User: The target is vitelline membrane outer layer protein 1-like, from Unidentata.

Target sequence: MDLSIGTALFLIFSSYLLDAKTRNYTIELSVPNGGPWGEWGPIEFCRKGYAKGFILKVDQWERFQIFKDDTSLNGIRLICTDGSEIQSAVGPWGKWTKTETCPEGSLISFSLRVQKERGIFLDDTSANNIRFSCEHGAVLTGHSTDWGTFGPWSAVCPQGAICGIRTKMEPQTEKGDNTALNDVKFYCCN

Starting minibinder: GVEDLSDEEMAEYYRLQEEIAELQAEYQQLAEEKEKTGDPALTKQIYQVMLQMREAASKLLALLQ

Backbone model:
């Protein structure tokens, strides 16, 4: 029995586990420039409605921040139209910043800003900011540093708006205390 | 699913994907121009491109149901 059969069975079981979500969604939004490291946290949904805004948890290295080049995301929180707030995996470092809210409507697409030069290899990445498009064309940019480059925008929600989130967090290492959000997915509901 | 599409539906699927890719490129260009210039008129253009993208994406989703 080859590894292809085992891989197929694993994907089928993984799909069933994802189908045990608390809310149905129509499409998953992703971007190509997220980093490879870390583990995906749980998918979390607004109980009703959509995300109208967001808050970032931002880790600024306080010790030698003369150049402000050490900022990384440690979390993303969505503000739902039903008044609730949701988040997926969140790291222990940094502080929650100001809320950003669509002037009207809800969030329907995102773009991730990634710093690419963190290690020996140029493809070692960490996210340090995010921006969203609102239903009526406004763009909300997170309050964070200028390091990295915003990547391409994700697909737009075909109907409704963003209603769910899942983050990929690099865990704290045994030798260090650096954690980083490396990737994120959003979910569109009808 | 994609495997269930007729030849005509498959052609429409690829046409919609190409349309969405072109609109996403236009959107990226407008967003970069707005970042550089701060021109508020670009918000309206971005909104119009987003409306076209949402329409195309909705048609694509409908083909797959």

Advisor: All structures and binding effects here are predictions, not measurements, and may be mistaken.

User: The first round is Q28Y. The binder's Gln28, on helix 1, hydrogen-bonds to the backbone of target Trp153. What happens?

Advisor: Predicted affinity falls sharply. The variant cannot be placed reliably on the target, so its contacts are unknown, but tyrosine may be too bulky to preserve that bond.

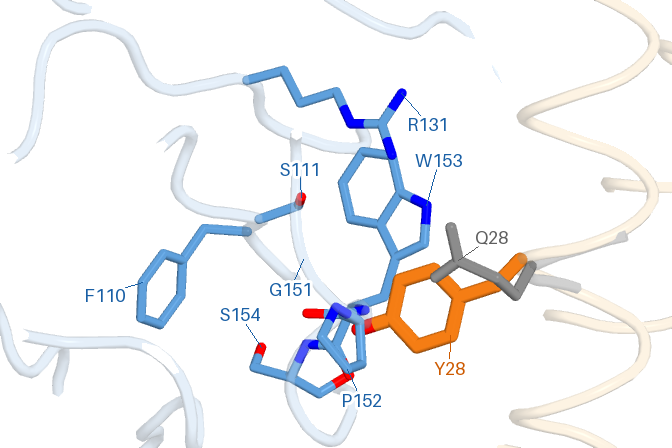
Q28Y overlaid on the earlier pose, with the old side chain gray, the new one orange, and target residues, including Pro152 and Trp153, blue. The close-ups each come from a single predicted structure, whose polar contacts are dashed; the text counts only contacts that most of the models share.

User: What about M53Q, on helix 2, where methionine rests against target Val156?

Advisor: Predicted binding is improved, making this the running best. Glutamine still touches Val156, and binder Tyr27 gains contacts with target Ser109 and Val156, so the benefit may be indirect.

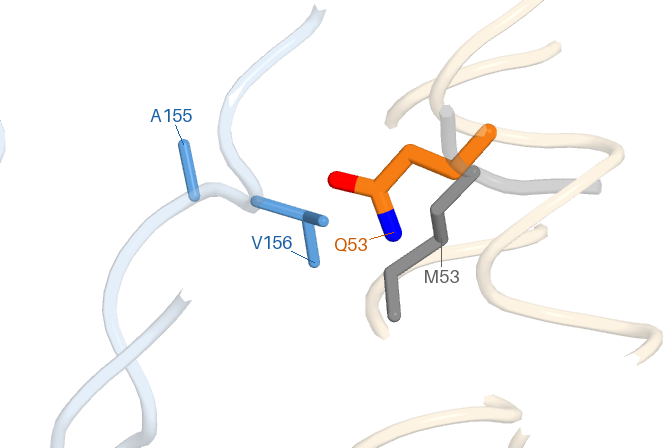
M53Q beside target Ala155 and Val156.

User: Binder Ser58 hydrogen-bonds to target Gln159. How does S58A fare?

Advisor: It is predicted to bind more weakly. Alanine makes no lasting contact, and the binder also loses a salt bridge from Glu32 to target Arg131 and a hydrogen bond from Lys34 to target Gly137. The serine hydroxyl probably helps hold helix 2 in place.

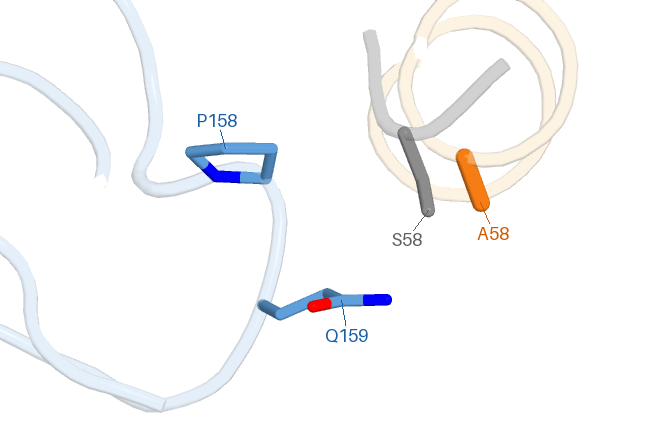
S58A near target Pro158 and Gln159.

User: And T43N, where the helix 2 threonine lies against target Gly137?

Advisor: Predicted binding is reduced. No dependable pose emerges, leaving no contacts to explain why.

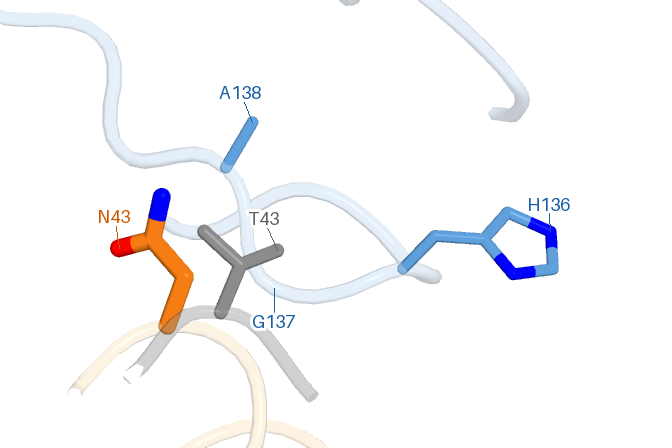
T43N with target His136, Gly137 and Ala138.

User: Binder Ala31, on helix 1, touches target Trp153. What does A31F do?

Advisor: Predicted affinity rises, and the mutation joins M53Q in the running best. Phenylalanine reaches target Arg131 and Val139 as well as Trp153, likely covering surface that alanine leaves open. Elsewhere, binder Leu61 picks up target Thr26, while binder Tyr27 gives up its recently gained contacts.

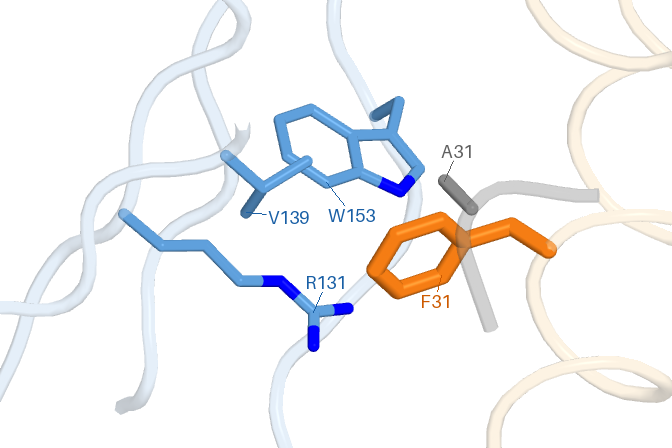
A31F with target Arg131, Val139 and Trp153.

User: How about Y47F, on helix 2, where tyrosine leans on target His136?

Advisor: Predicted binding is essentially unchanged, so tyrosine stays. Phenylalanine meets the same histidine, suggesting that the hydroxyl adds little.

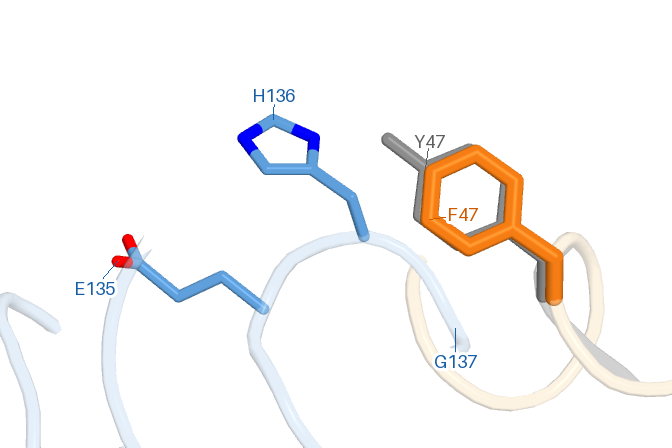
Y47F beside target Glu135, His136 and Gly137.

User: Binder Ala57, on helix 2, sits against target Pro158. What comes of A57E?

Advisor: The variant is predicted to bind far more weakly. Glutamate still touches Pro158, but binder Arg54 shifts from target Ile108 toward that proline, and binder Ser58 loses its bond to target Gln159. A larger, charged side chain seems to disturb its neighbours.

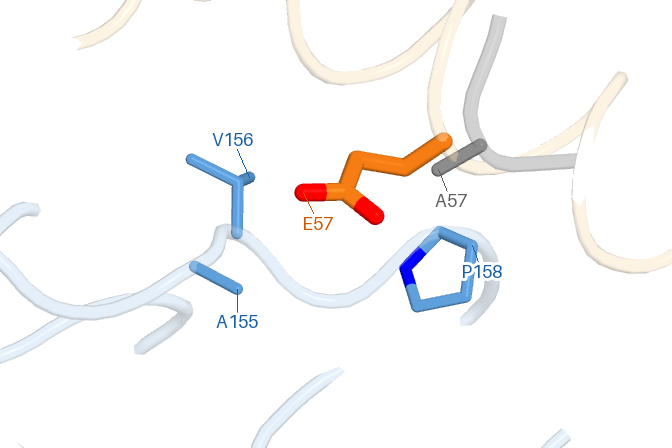
A57E near target Ala155, Val156 and Pro158.

User: And A57G, at that same contact with target Pro158?

Advisor: This is predicted to bind more tightly and is carried forward. Glycine only grazes the proline. Taken with the glutamate result, this suggests that leaving room matters more than direct contact here.

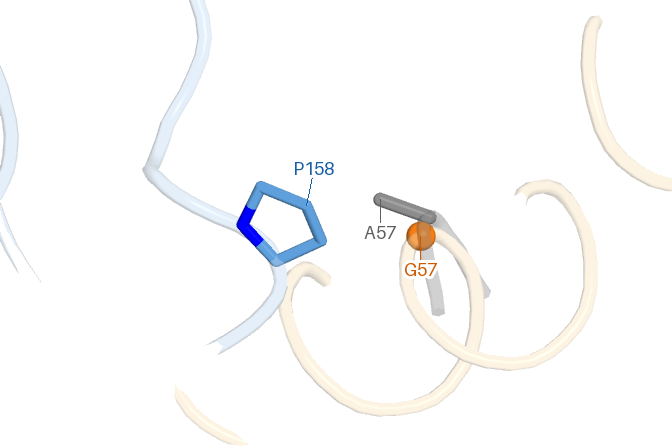
A57G beside target Pro158.

User: Further along helix 2, binder Leu61 contacts target Thr26 and Pro158. What does L61K give?

Advisor: Predicted binding is greatly reduced. Lysine leaves both partners and merely brushes target Gln159 and Asn190. Binder Tyr27 gains target Val156, but binder Phe31 loses target Arg131. The patch under leucine probably needs a nonpolar partner.

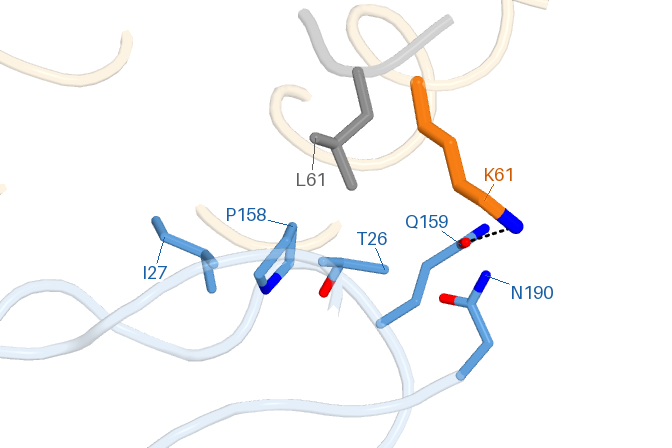
L61K with target Thr26, Pro158, Gln159 and Asn190.

User: What if Q28L replaces the glutamine that bonds to the backbone of target Trp153?

Advisor: Predicted affinity falls. Leucine lies against target Pro152 and Trp153 without the hydrogen bond, and binder Phe31 again loses target Arg131. Nonpolar contact apparently cannot make up for the missing amide.

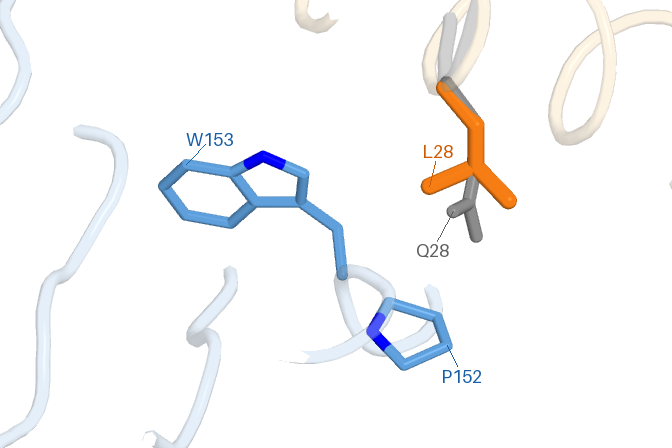
Q28L near target Pro152 and Trp153, with the old binder overlaid on the new pose.

User: Binder Tyr14, on helix 1, has no persistent contact with the target. What about Y14E?

Advisor: Predicted affinity stays about level, and the mutation is not kept. Glutamate does not engage the target either, which likely explains the indifference.

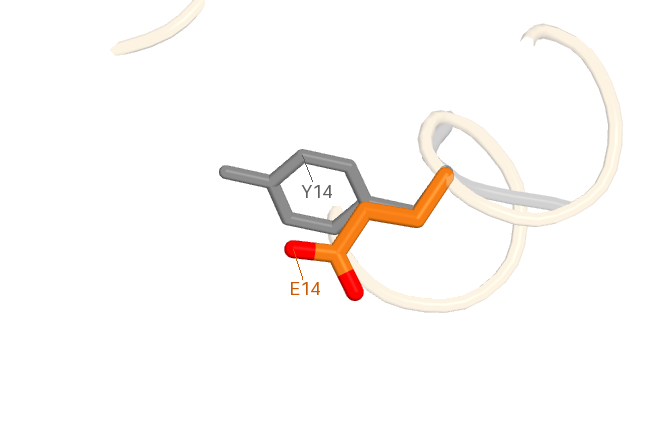
Y14E, with no target residue close enough to draw.

User: Binder Arg54, on helix 2, lies across target Ile108 and Val156, forms a salt bridge with Glu135, and hydrogen-bonds to the backbone of Cys157 and Gly160. How does R54Y do?

Advisor: There is a large fall in predicted affinity. The variant has no trustworthy pose, but tyrosine lacks the charge and multiple hydrogen-bond donors that presumably sustain this network.

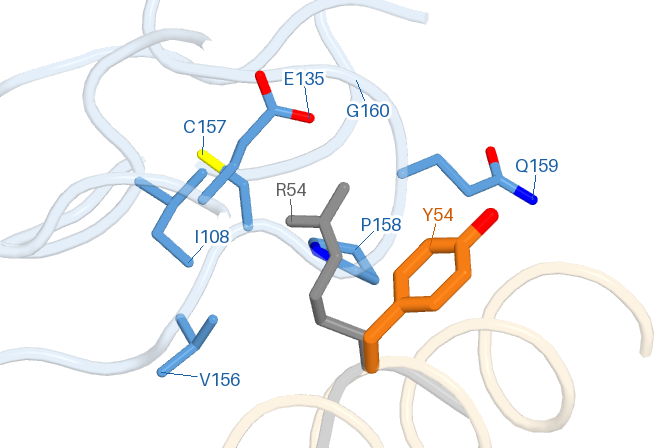
R54Y overlaid on the earlier pose, among target Ile108, Glu135, Val156, Cys157 and Gly160.

User: Binder Gln53 touches target Val156. What happens with Q53W?

Advisor: Predicted binding is about unchanged, so glutamine remains. Tryptophan contacts target Ala155 as well as Val156, without evident benefit. The position seems to tolerate bulk, though these contacts do not explain why methionine fares less well.

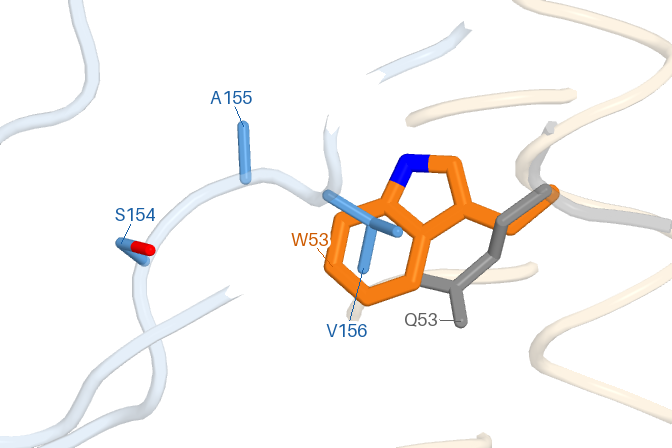
Q53W beside target Ser154, Ala155 and Val156.

User: On helix 1, binder Tyr27 hydrogen-bonds to target Ser133 and rests on Trp153. What is the effect of Y27Q?

Advisor: The design is predicted to bind more weakly. Glutamine only skims target Ser133, Trp153 and Val156, and binder Gln28 loses its backbone bond. Although helix 2 gains contacts, the tyrosine ring probably helps seat helix 1.

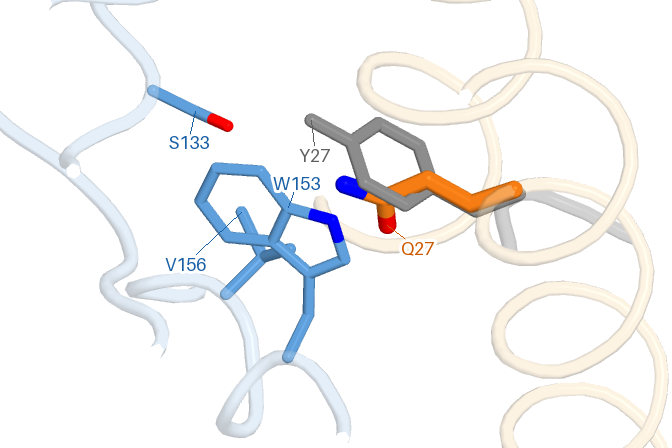
Y27Q with target Ser133, Trp153 and Val156.

User: What about R54T, replacing the arginine that links target Ile108, Glu135, Val156, Cys157 and Gly160?

Advisor: Predicted affinity falls steeply. Threonine makes only glancing contact with target Val156, Cys157 and Pro158, and the salt bridge and backbone bonds vanish. Together with tyrosine, this points to a need for arginine's reach and charged tip.

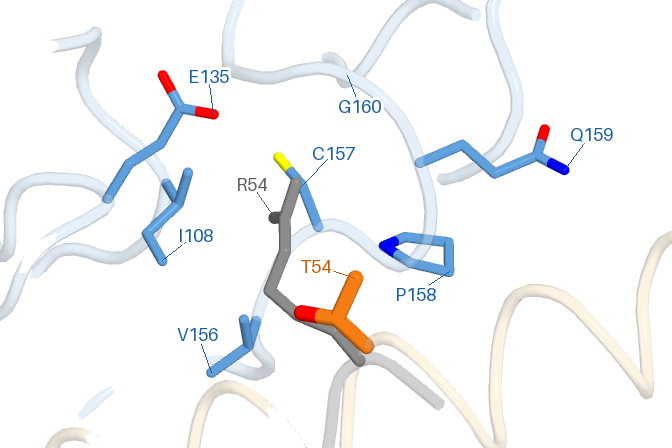
R54T among target Ile108, Glu135 and Val156 through Gly160.

User: How does Q28N fare, shortening the side chain that bonds to the backbone of target Trp153?

Advisor: Predicted binding is improved, giving a new running best. Asparagine keeps the bond while nestling against target Pro152 and Trp153. Binder Tyr47 gains target Gly137, and binder Met50 gains target Val156, so the shorter amide may allow a closer fit.

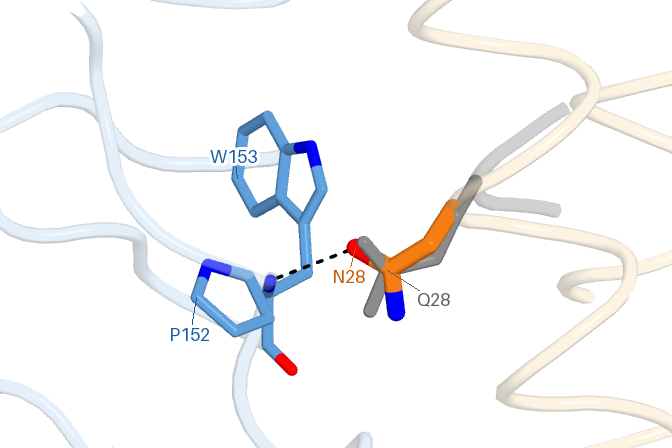
Q28N beside target Pro152 and Trp153.

User: And N28F, replacing that asparagine against target Pro152 and Trp153?

Advisor: It is predicted to bind much more weakly. Phenylalanine touches target Gly151, Pro152 and Trp153 but cannot make the hydrogen bond, and binder Gln24 loses its own bond to the Trp153 backbone. As with tyrosine, a ring seems ill suited here.

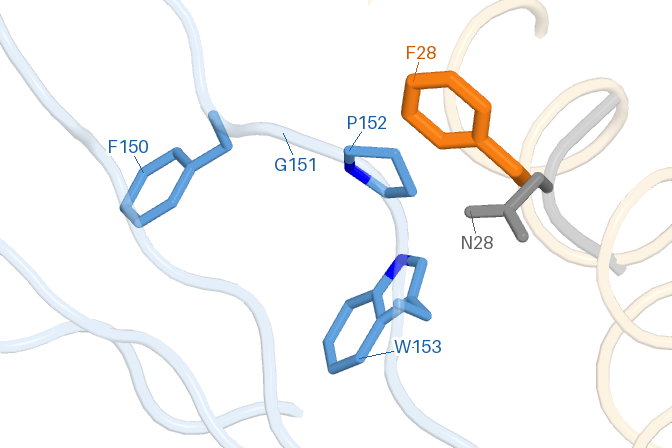
N28F with target Phe150, Gly151, Pro152 and Trp153.

User: Which design is best overall?

Advisor: The one carrying Q28N/A31F/M53Q/A57G. It is predicted to bind far more tightly than the start, with a confidently modelled interface.

Its sequence: GVEDLSDEEMAEYYRLQEEIAELQAEYNQLFEEKEKTGDPALTKQIYQVMLQQREAGSKLLALLQ

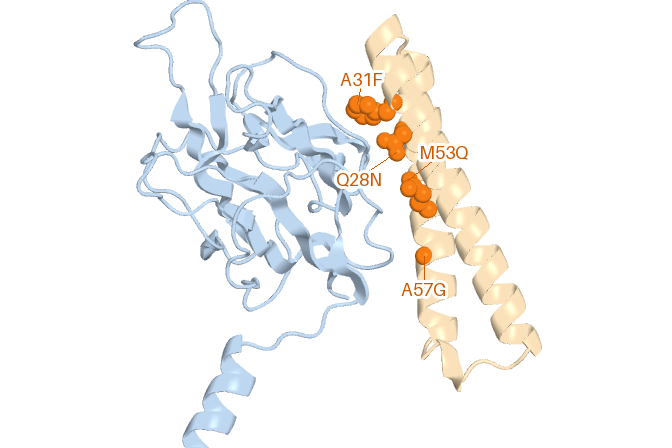
The final complex, with the target pale blue, the binder pale orange, and side chains that differ from the start as orange spheres.

User: What does this target want from a binder?

Advisor: On helix 1, the predictions favor surrounding target Trp153 with aromatic rings at binder positions 27 and 31, while amides at 24 and 28 bond to its backbone. Asparagine is the best residue tried at 28.

On helix 2, they favor arginine at 54 to reach the backbone of target Cys157 and Gly160, serine at 58 for target Gln159, and leucine at 61 against target Thr26 and Pro158, with glycine at 57 leaving room beside that proline. Binder position 47 accepts tyrosine or phenylalanine, 53 accepts glutamine or tryptophan, and 43 prefers threonine to asparagine.

They argue against rings or leucine at 28, glutamate at 57, lysine at 61, and giving up the hydrogen-bonding side chains at 27, 54 and 58.